Mutating a nanobody against POP5

The starting design was a nanobody modelled against ribonuclease P/MRP protein subunit POP5 from Entomobryomorpha, with its first binding loop, CDR1, lying between the target's strands and a helix. All structures and binding effects were computed rather than measured, and they may be mistaken. Residues are numbered sequentially along each chain, not by an antibody scheme.

Target: MVRLRHRYLVTEYSVTDGRDSEADNAAIRSSSVLEALTNSIRRLHGVHGVAVSKAGLLVKYINNSTQILFIRMRRSACSLVSSAIPFIRQVDGKSVTFRTIYTGATINHCNKFLVKYQRKILQEQYGSLKTDLQRQYFQRDLDKLKPYSVQLGST

Starting nanobody: EVQLVESGGGLVQPGGSLRLSCAASGRYFFLYGMGWFRQAPGKGRELVASIRMLGDTTYYPDSVEGRFTISRDNAKRMVYLQMNSLRAEDTAVYYCAASRGGGYYDDYDYWGQGTQVTVSS

Backbone model:
């Protein structure tokens, strides 16, 4: 049984410090990311690259609070799409960078990775705290946070 | 780490209102507690509002309680300070600050450049 297979890139964006800082920050939209990625693919791989990657290419989820998104593509286009991600420099008028932190075959694998990734970040921040009161308040807030997979699409 | 830029300061008459904004760049904004501080000429910085990373818990000193309201929008990486019933003693440079420890009174790690608020008739 031959089935169409996808890959998912778990990507993290950062709003770049610089001359473009604004008082009003707009949330980044999935359609705008897809447009920026398509333009990056065109610049790096030409119109052939866009044609090869077009089928199945989609920004699946975006959480602007955690600055994490999932990008889906066909397995055959994965290396082509992945190579274009670091060359995205702007989305919705914002100077941004993107980095891929995980490539998975399923959403479930990506969510499992994301829980571990976010836990690592939180543990590092907890370890940098100087007082027991800071740690108590931070831990209370952590207990209220839900895993990214539960909150995907929530704002 | 985050970078913070304040805006919305200006000249306002006593009894007036002003809304300050703080735009954050960088990563992990949702993990920081946020605060607004002010510094009048010849005085130390004082905390005037703080908000936990989930936005569920705020703190205000007695000097501004009931007049100032802090809020945040994590999807837009924004922090706001609504200042109502302004008085001459509210004149100061206002700073947005971020804390890795979730913010309250102590240890804010990142600071903006500040925005001037002047309350004068």

In CDR1, the backbone of Gly26 paired with target Val15, Arg27 formed a salt bridge with target Glu12, and Leu31 rested against target Leu122 and Gln125. CDR2 faced the target helix carrying Asp141, Lys144 and Leu145, while CDR3 reached target Gln125. Each mutant was made from, and compared with, the best design so far, called the reference.

Owing to tyrosine in place of Phe30, in CDR1, the complex was predicted to strengthen. The ring still lay against target Ser65 and Thr66, but now also met Gln118, Leu145 and Tyr148, with a hydrogen bond to Gln118. The added hydroxyl probably gave the ring a polar anchor. This mutant became the reference.

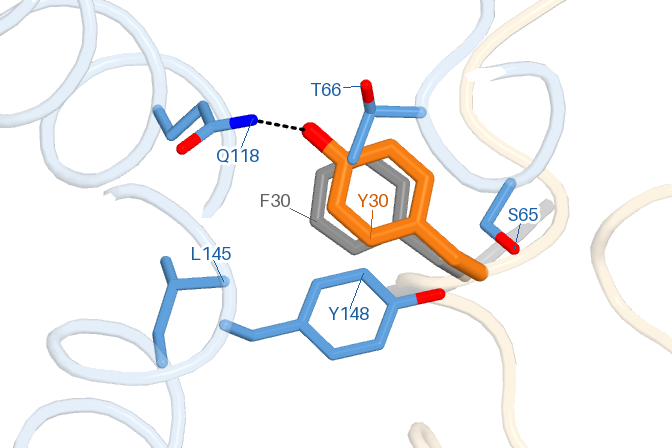
Tyrosine (orange) in place of Phe30 (gray), with target residues Ser65, Thr66, Gln118, Leu145 and Tyr148 in blue. Here and below, any dashes link polar atoms that lie close in one sampled model; the description keeps to bonds found in a majority of the models.

Aspartate in place of Gly55, in CDR2, appeared to impair predicted binding severely. The glycine had made no steady contact, and the mutant could not be placed reliably on the target, so the contacts offered no explanation.

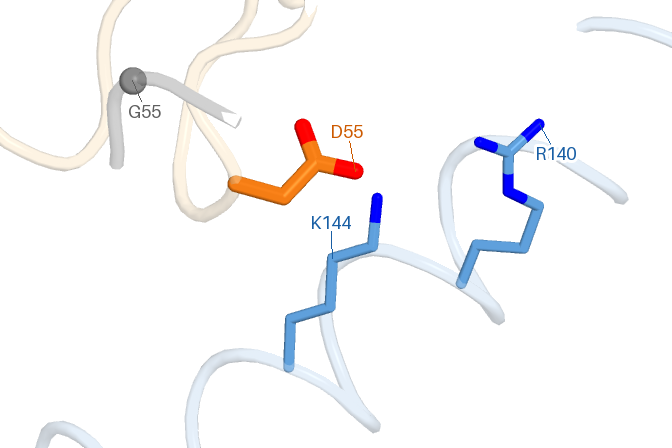
Aspartate in place of Gly55, laid onto the earlier design's pose, with target Arg140 and Lys144.

With proline in place of Gly101, in CDR3, modelled target engagement fell far below the reference. The glycine backbone had hydrogen-bonded to target Tyr126, whereas the mutant had no dependable position. Proline restricts the backbone and lacks an amide hydrogen, which may have mattered for the loop as it then sat.

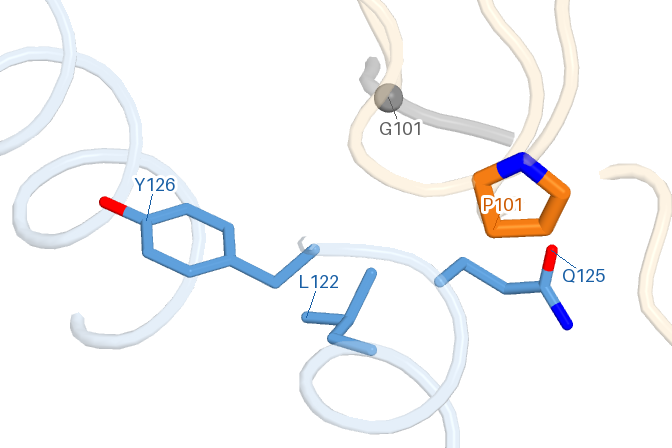
Proline in place of Gly101, with target Leu122, Gln125 and Tyr126.

Owing to histidine in place of Met53, in CDR2, the complex was predicted to weaken greatly. Methionine had touched target Leu122 and Asp141. Histidine hydrogen-bonded to Asp141 but left Leu122, and binder Tyr30 lost its bond to target Gln118. The rigid polar ring may have disturbed the fit more than its new bond could repay.

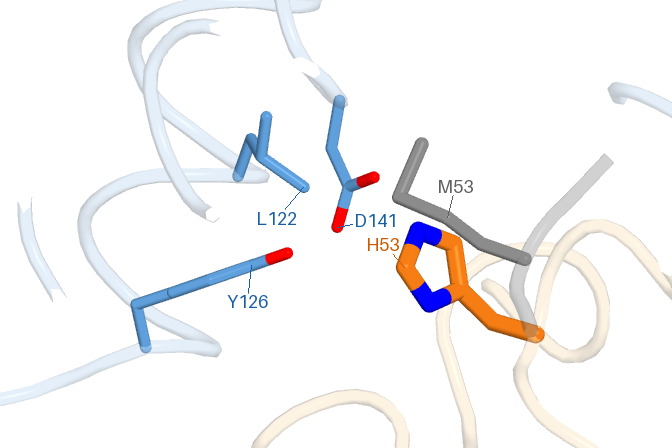
Histidine in place of Met53, with target Leu122, Tyr126 and Asp141.

Alanine in place of Gly26, asparagine in place of Gly101 and valine in place of Gly102 together appeared to impair predicted binding badly. Gly26 had made backbone bonds to target Ser14, Val15 and Gln67, Gly101 had bonded to target Tyr126, and Gly102 had only grazed the surface. No reliable complex emerged. Side chains may have crowded these loops, but no single mutation could be blamed.

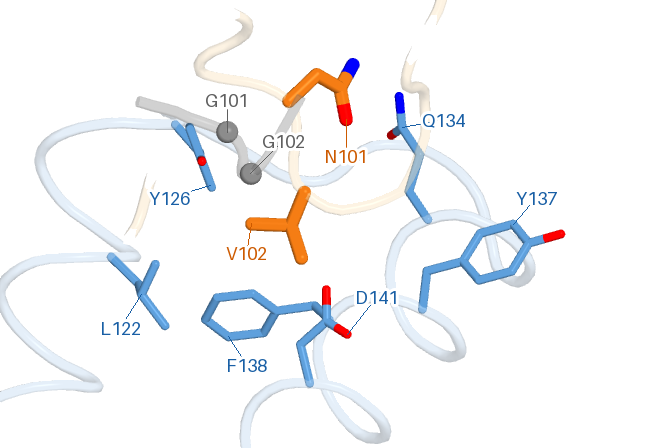
Asparagine in place of Gly101 and valine in place of Gly102, with target residues including Tyr126, Tyr137 and Asp141.

With arginine in place of Tyr28, aspartate in place of Gly55 and lysine in place of Arg100, modelled engagement improved. Arg28, in CDR1, kept the tyrosine's contacts with target Tyr117 and Ile121 and added a salt bridge to Glu12 and a backbone bond to Gln67, though it lay near the like charge of Arg99. Asp55, so costly alone, now formed a salt bridge with target Lys144, despite nearby Asp141. Lys100 bonded through its backbone to target Gln125, where the arginine had touched Gln125 and bonded to Glu124. The credit could not be divided, and all three mutations entered the reference.

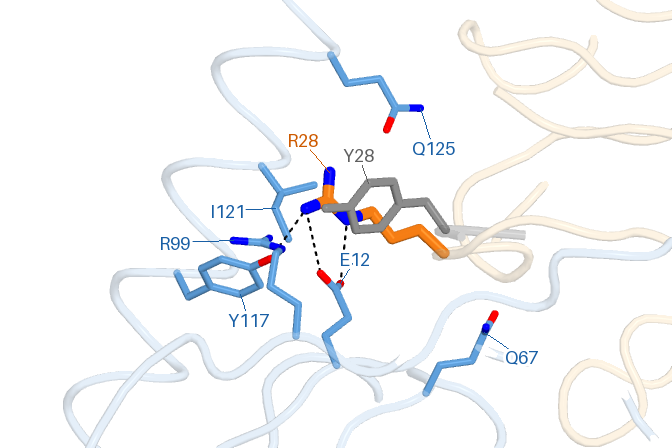
Arginine in place of Tyr28, with target residues including Glu12, Arg99, Tyr117 and Ile121.

Owing to tyrosine in place of Arg28, a reversion, the complex was predicted to weaken sharply. The arginine's contacts gave way to no trustworthy arrangement at all. Arg28 therefore mattered alongside Asp55 and Lys100, plausibly through its bridge to target Glu12, even though tyrosine had served in the earlier designs.

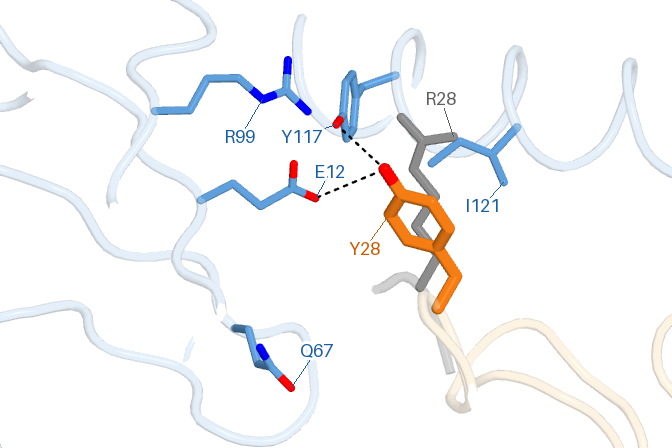
Tyrosine in place of Arg28, with target Glu12, Gln67, Arg99, Tyr117 and Ile121.

Proline in place of Gly101, tried on this newer reference, appeared to have little effect on predicted binding. The glycine now only brushed target Leu129, Gln134 and Phe138, and proline settled against target Gln125. With no bond to target Tyr126 left to lose, the substitution may have cost less than before. The reference kept its glycine.

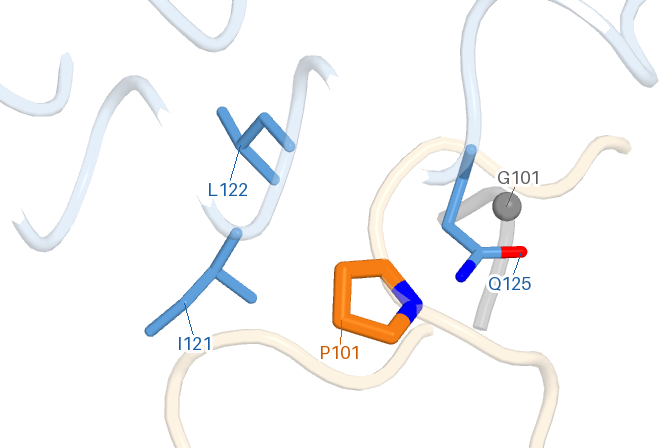
Proline in place of Gly101, the old binder laid onto the new pose, with target Ile121, Leu122 and Gln125.

With phenylalanine in place of each of Tyr30, Leu54 and Tyr104, modelled engagement was greatly reduced. Phe54, in CDR2, added target Leu122, Phe138 and Leu142 to the leucine's contacts. However, Phe30 could not bond to target Gln118, and Phe104, in CDR3, lost touch with target Tyr137. The broader hydrophobic contact did not rescue the combination, and the missing Gln118 bond was one plausible cause of the loss.

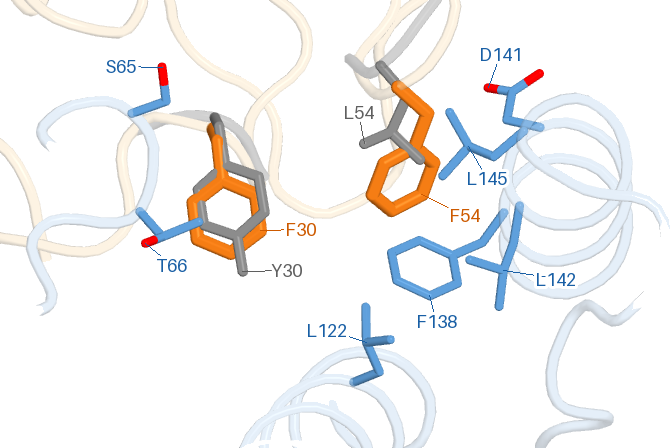
Phenylalanine in place of Leu54 and Tyr30, with target residues including Thr66, Leu122, Phe138 and Leu145.

Owing to histidine in place of Leu31, in CDR1, the complex was predicted to weaken drastically. Leucine had leaned on target Leu122 while its backbone bonded to Gln125, and the mutant found no convincing position. A polar ring was probably ill suited to this greasy part of the helix.

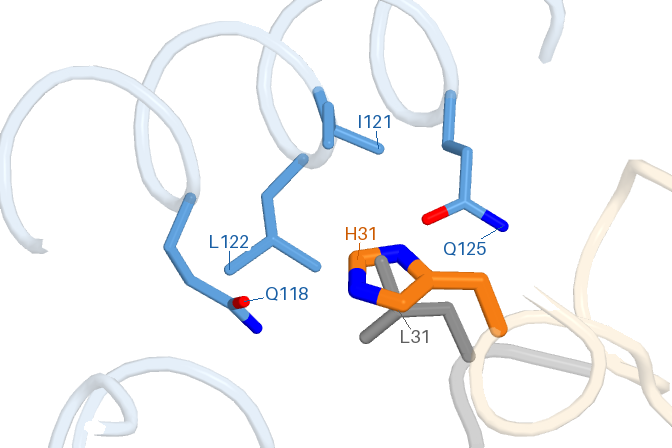
Histidine in place of Leu31, with target Gln118, Ile121, Leu122 and Gln125.

Methionine in place of Leu31 appeared to leave predicted binding about unchanged. It preserved the contacts with target Leu122 and Gln125 and also reached Gln118 and Ile121. This fitted a preference for a nonpolar side chain here, though the extra reach brought no clear gain, and leucine stayed.

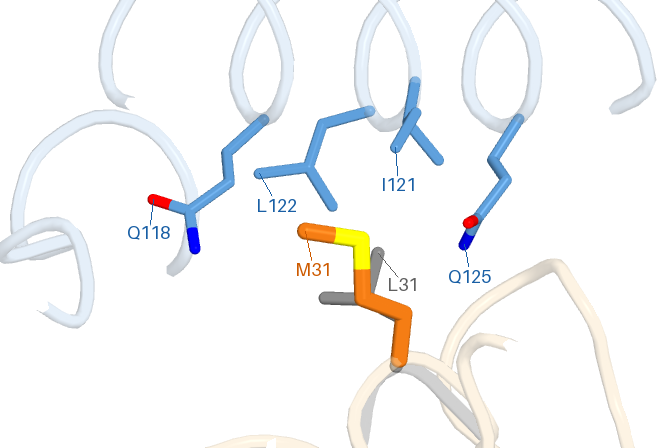
Methionine in place of Leu31, with target Gln118, Ile121, Leu122 and Gln125.

With proline in place of Met53, modelled engagement rose above the reference. Methionine had rested against target Phe138 and Asp141, whereas proline merely skimmed Asp141. Elsewhere, binder Leu31 shifted from target Leu122 and Gln125 to Ile121, and binder Tyr30 regained target Ser65. The proline's own contacts did not explain the gain, but it may have steadied CDR2 without the bulk of histidine. It was carried forward.

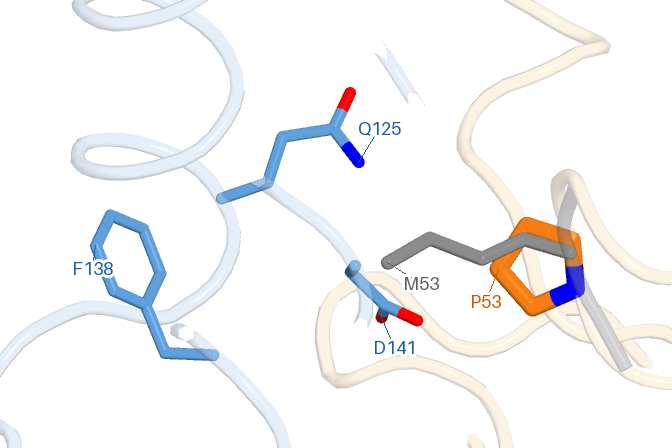
Proline in place of Met53, with target Gln125, Phe138 and Asp141.

Owing to phenylalanine in place of Tyr105, in CDR3, the ring lost its hydroxyl, and the complex was predicted to hold much as before. Tyrosine had made no lasting contact, while phenylalanine lay against target Gln134 and Tyr137. That contact was apparently worth little, and the mutation was not kept.

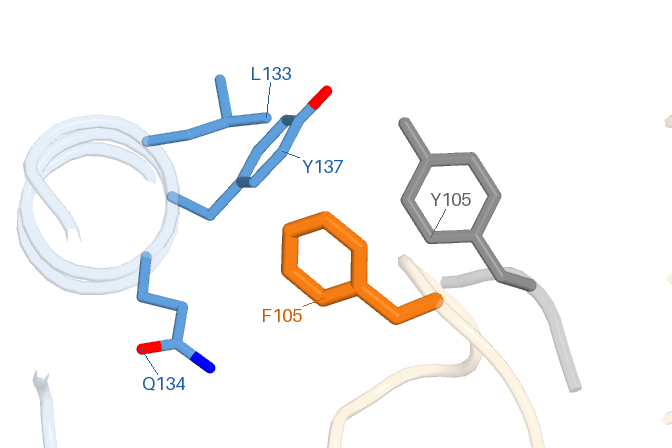
Phenylalanine in place of Tyr105, with target Leu133, Gln134 and Tyr137.

Alanine in place of Gly26, tyrosine in place of Phe29 and histidine in place of Tyr104 appeared to impair predicted binding heavily. Ala26 lost the backbone bonds to target Val15 and Gln67, and His104 exchanged target Tyr126 and Tyr137 for Leu133. Binder position 29 hardly met the target with either ring. Either of the other mutations could have been responsible, but neither was isolated.

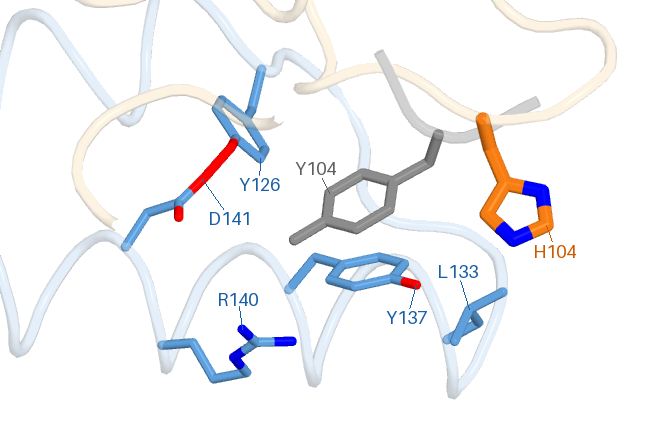
Histidine in place of Tyr104, with target residues including Tyr126, Leu133 and Tyr137.

With threonine in place of Tyr30, histidine in place of Pro53 and leucine in place of Tyr104, modelled engagement dropped steeply. Of the tyrosine's target partners, the short Thr30 retained only Ser65. His53 touched target Tyr126 and again bonded to Asp141, while Leu104 kept target Tyr126 but lost Tyr137. The loss of aromatic contacts and the return of histidine may each have contributed.

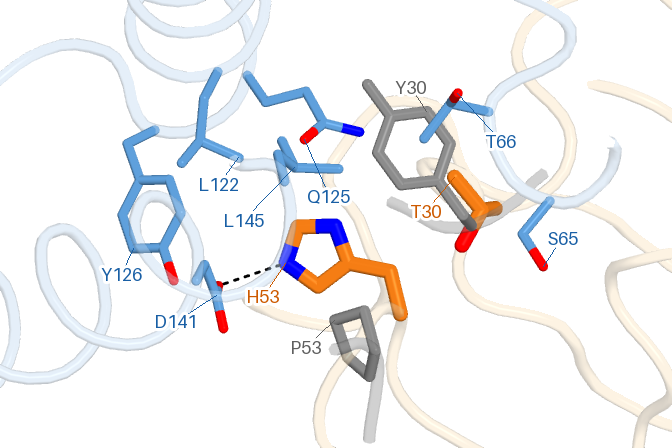
Threonine in place of Tyr30 and histidine in place of Pro53, with target residues including Ser65, Thr66, Tyr126 and Asp141.

Owing to arginine in place of Tyr30, the complex was predicted to weaken. Arginine touched target Thr66 but gave up Ser65, Tyr148 and the bond to Gln118. Length and hydrogen-bonding capacity were apparently not enough without a ring to hold the polar group in position. The reference stood.

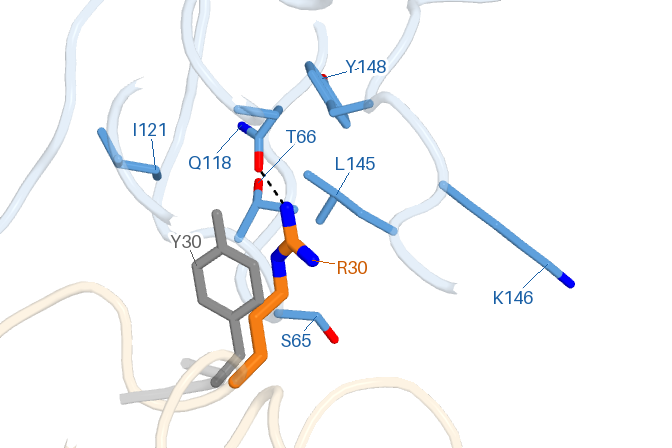
Arginine in place of Tyr30, with target residues including Ser65, Thr66, Gln118 and Tyr148.

The best design was thus the one carrying Arg28, Tyr30, Pro53, Asp55 and Lys100. Its interface was modelled with confidence, and its predicted binding was far better than at the start.

Final nanobody: EVQLVESGGGLVQPGGSLRLSCAASGRRFYLYGMGWFRQAPGKGRELVASIRPLDDTTYYPDSVEGRFTISRDNAKRMVYLQMNSLRAEDTAVYYCAASKGGGYYDDYDYWGQGTQVTVSS

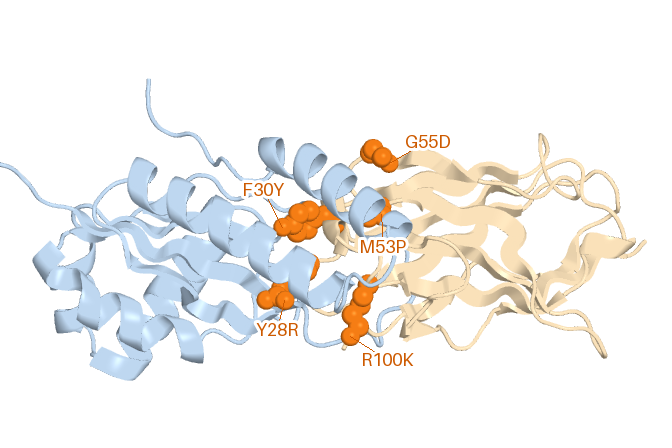
The whole final complex, with the target pale blue, the binder pale orange and the side chains that differ from the start as orange spheres.

For this target, the predictions favored an interface anchored by CDR1: arginine at binder position 28 to meet target Glu12, tyrosine at 30 to bond with target Gln118, and leucine or methionine at 31 against the helix bearing Ile121 and Leu122. In CDR2 they favored a compact proline at 53, with Asp55 near target Lys144 accepted only in company with Arg28 and Lys100. They also leaned toward keeping Gly26 beside target Val15 and Tyr104 against target Tyr126 and Tyr137, although those positions changed only in combinations.

The predictions argued against histidine at binder positions 31 and 53, against replacing Tyr30, and against proline at 101 while that backbone bonded to the target. Extra hydrophobic contact alone earned little, and the value of a mutation could depend on the design that received it.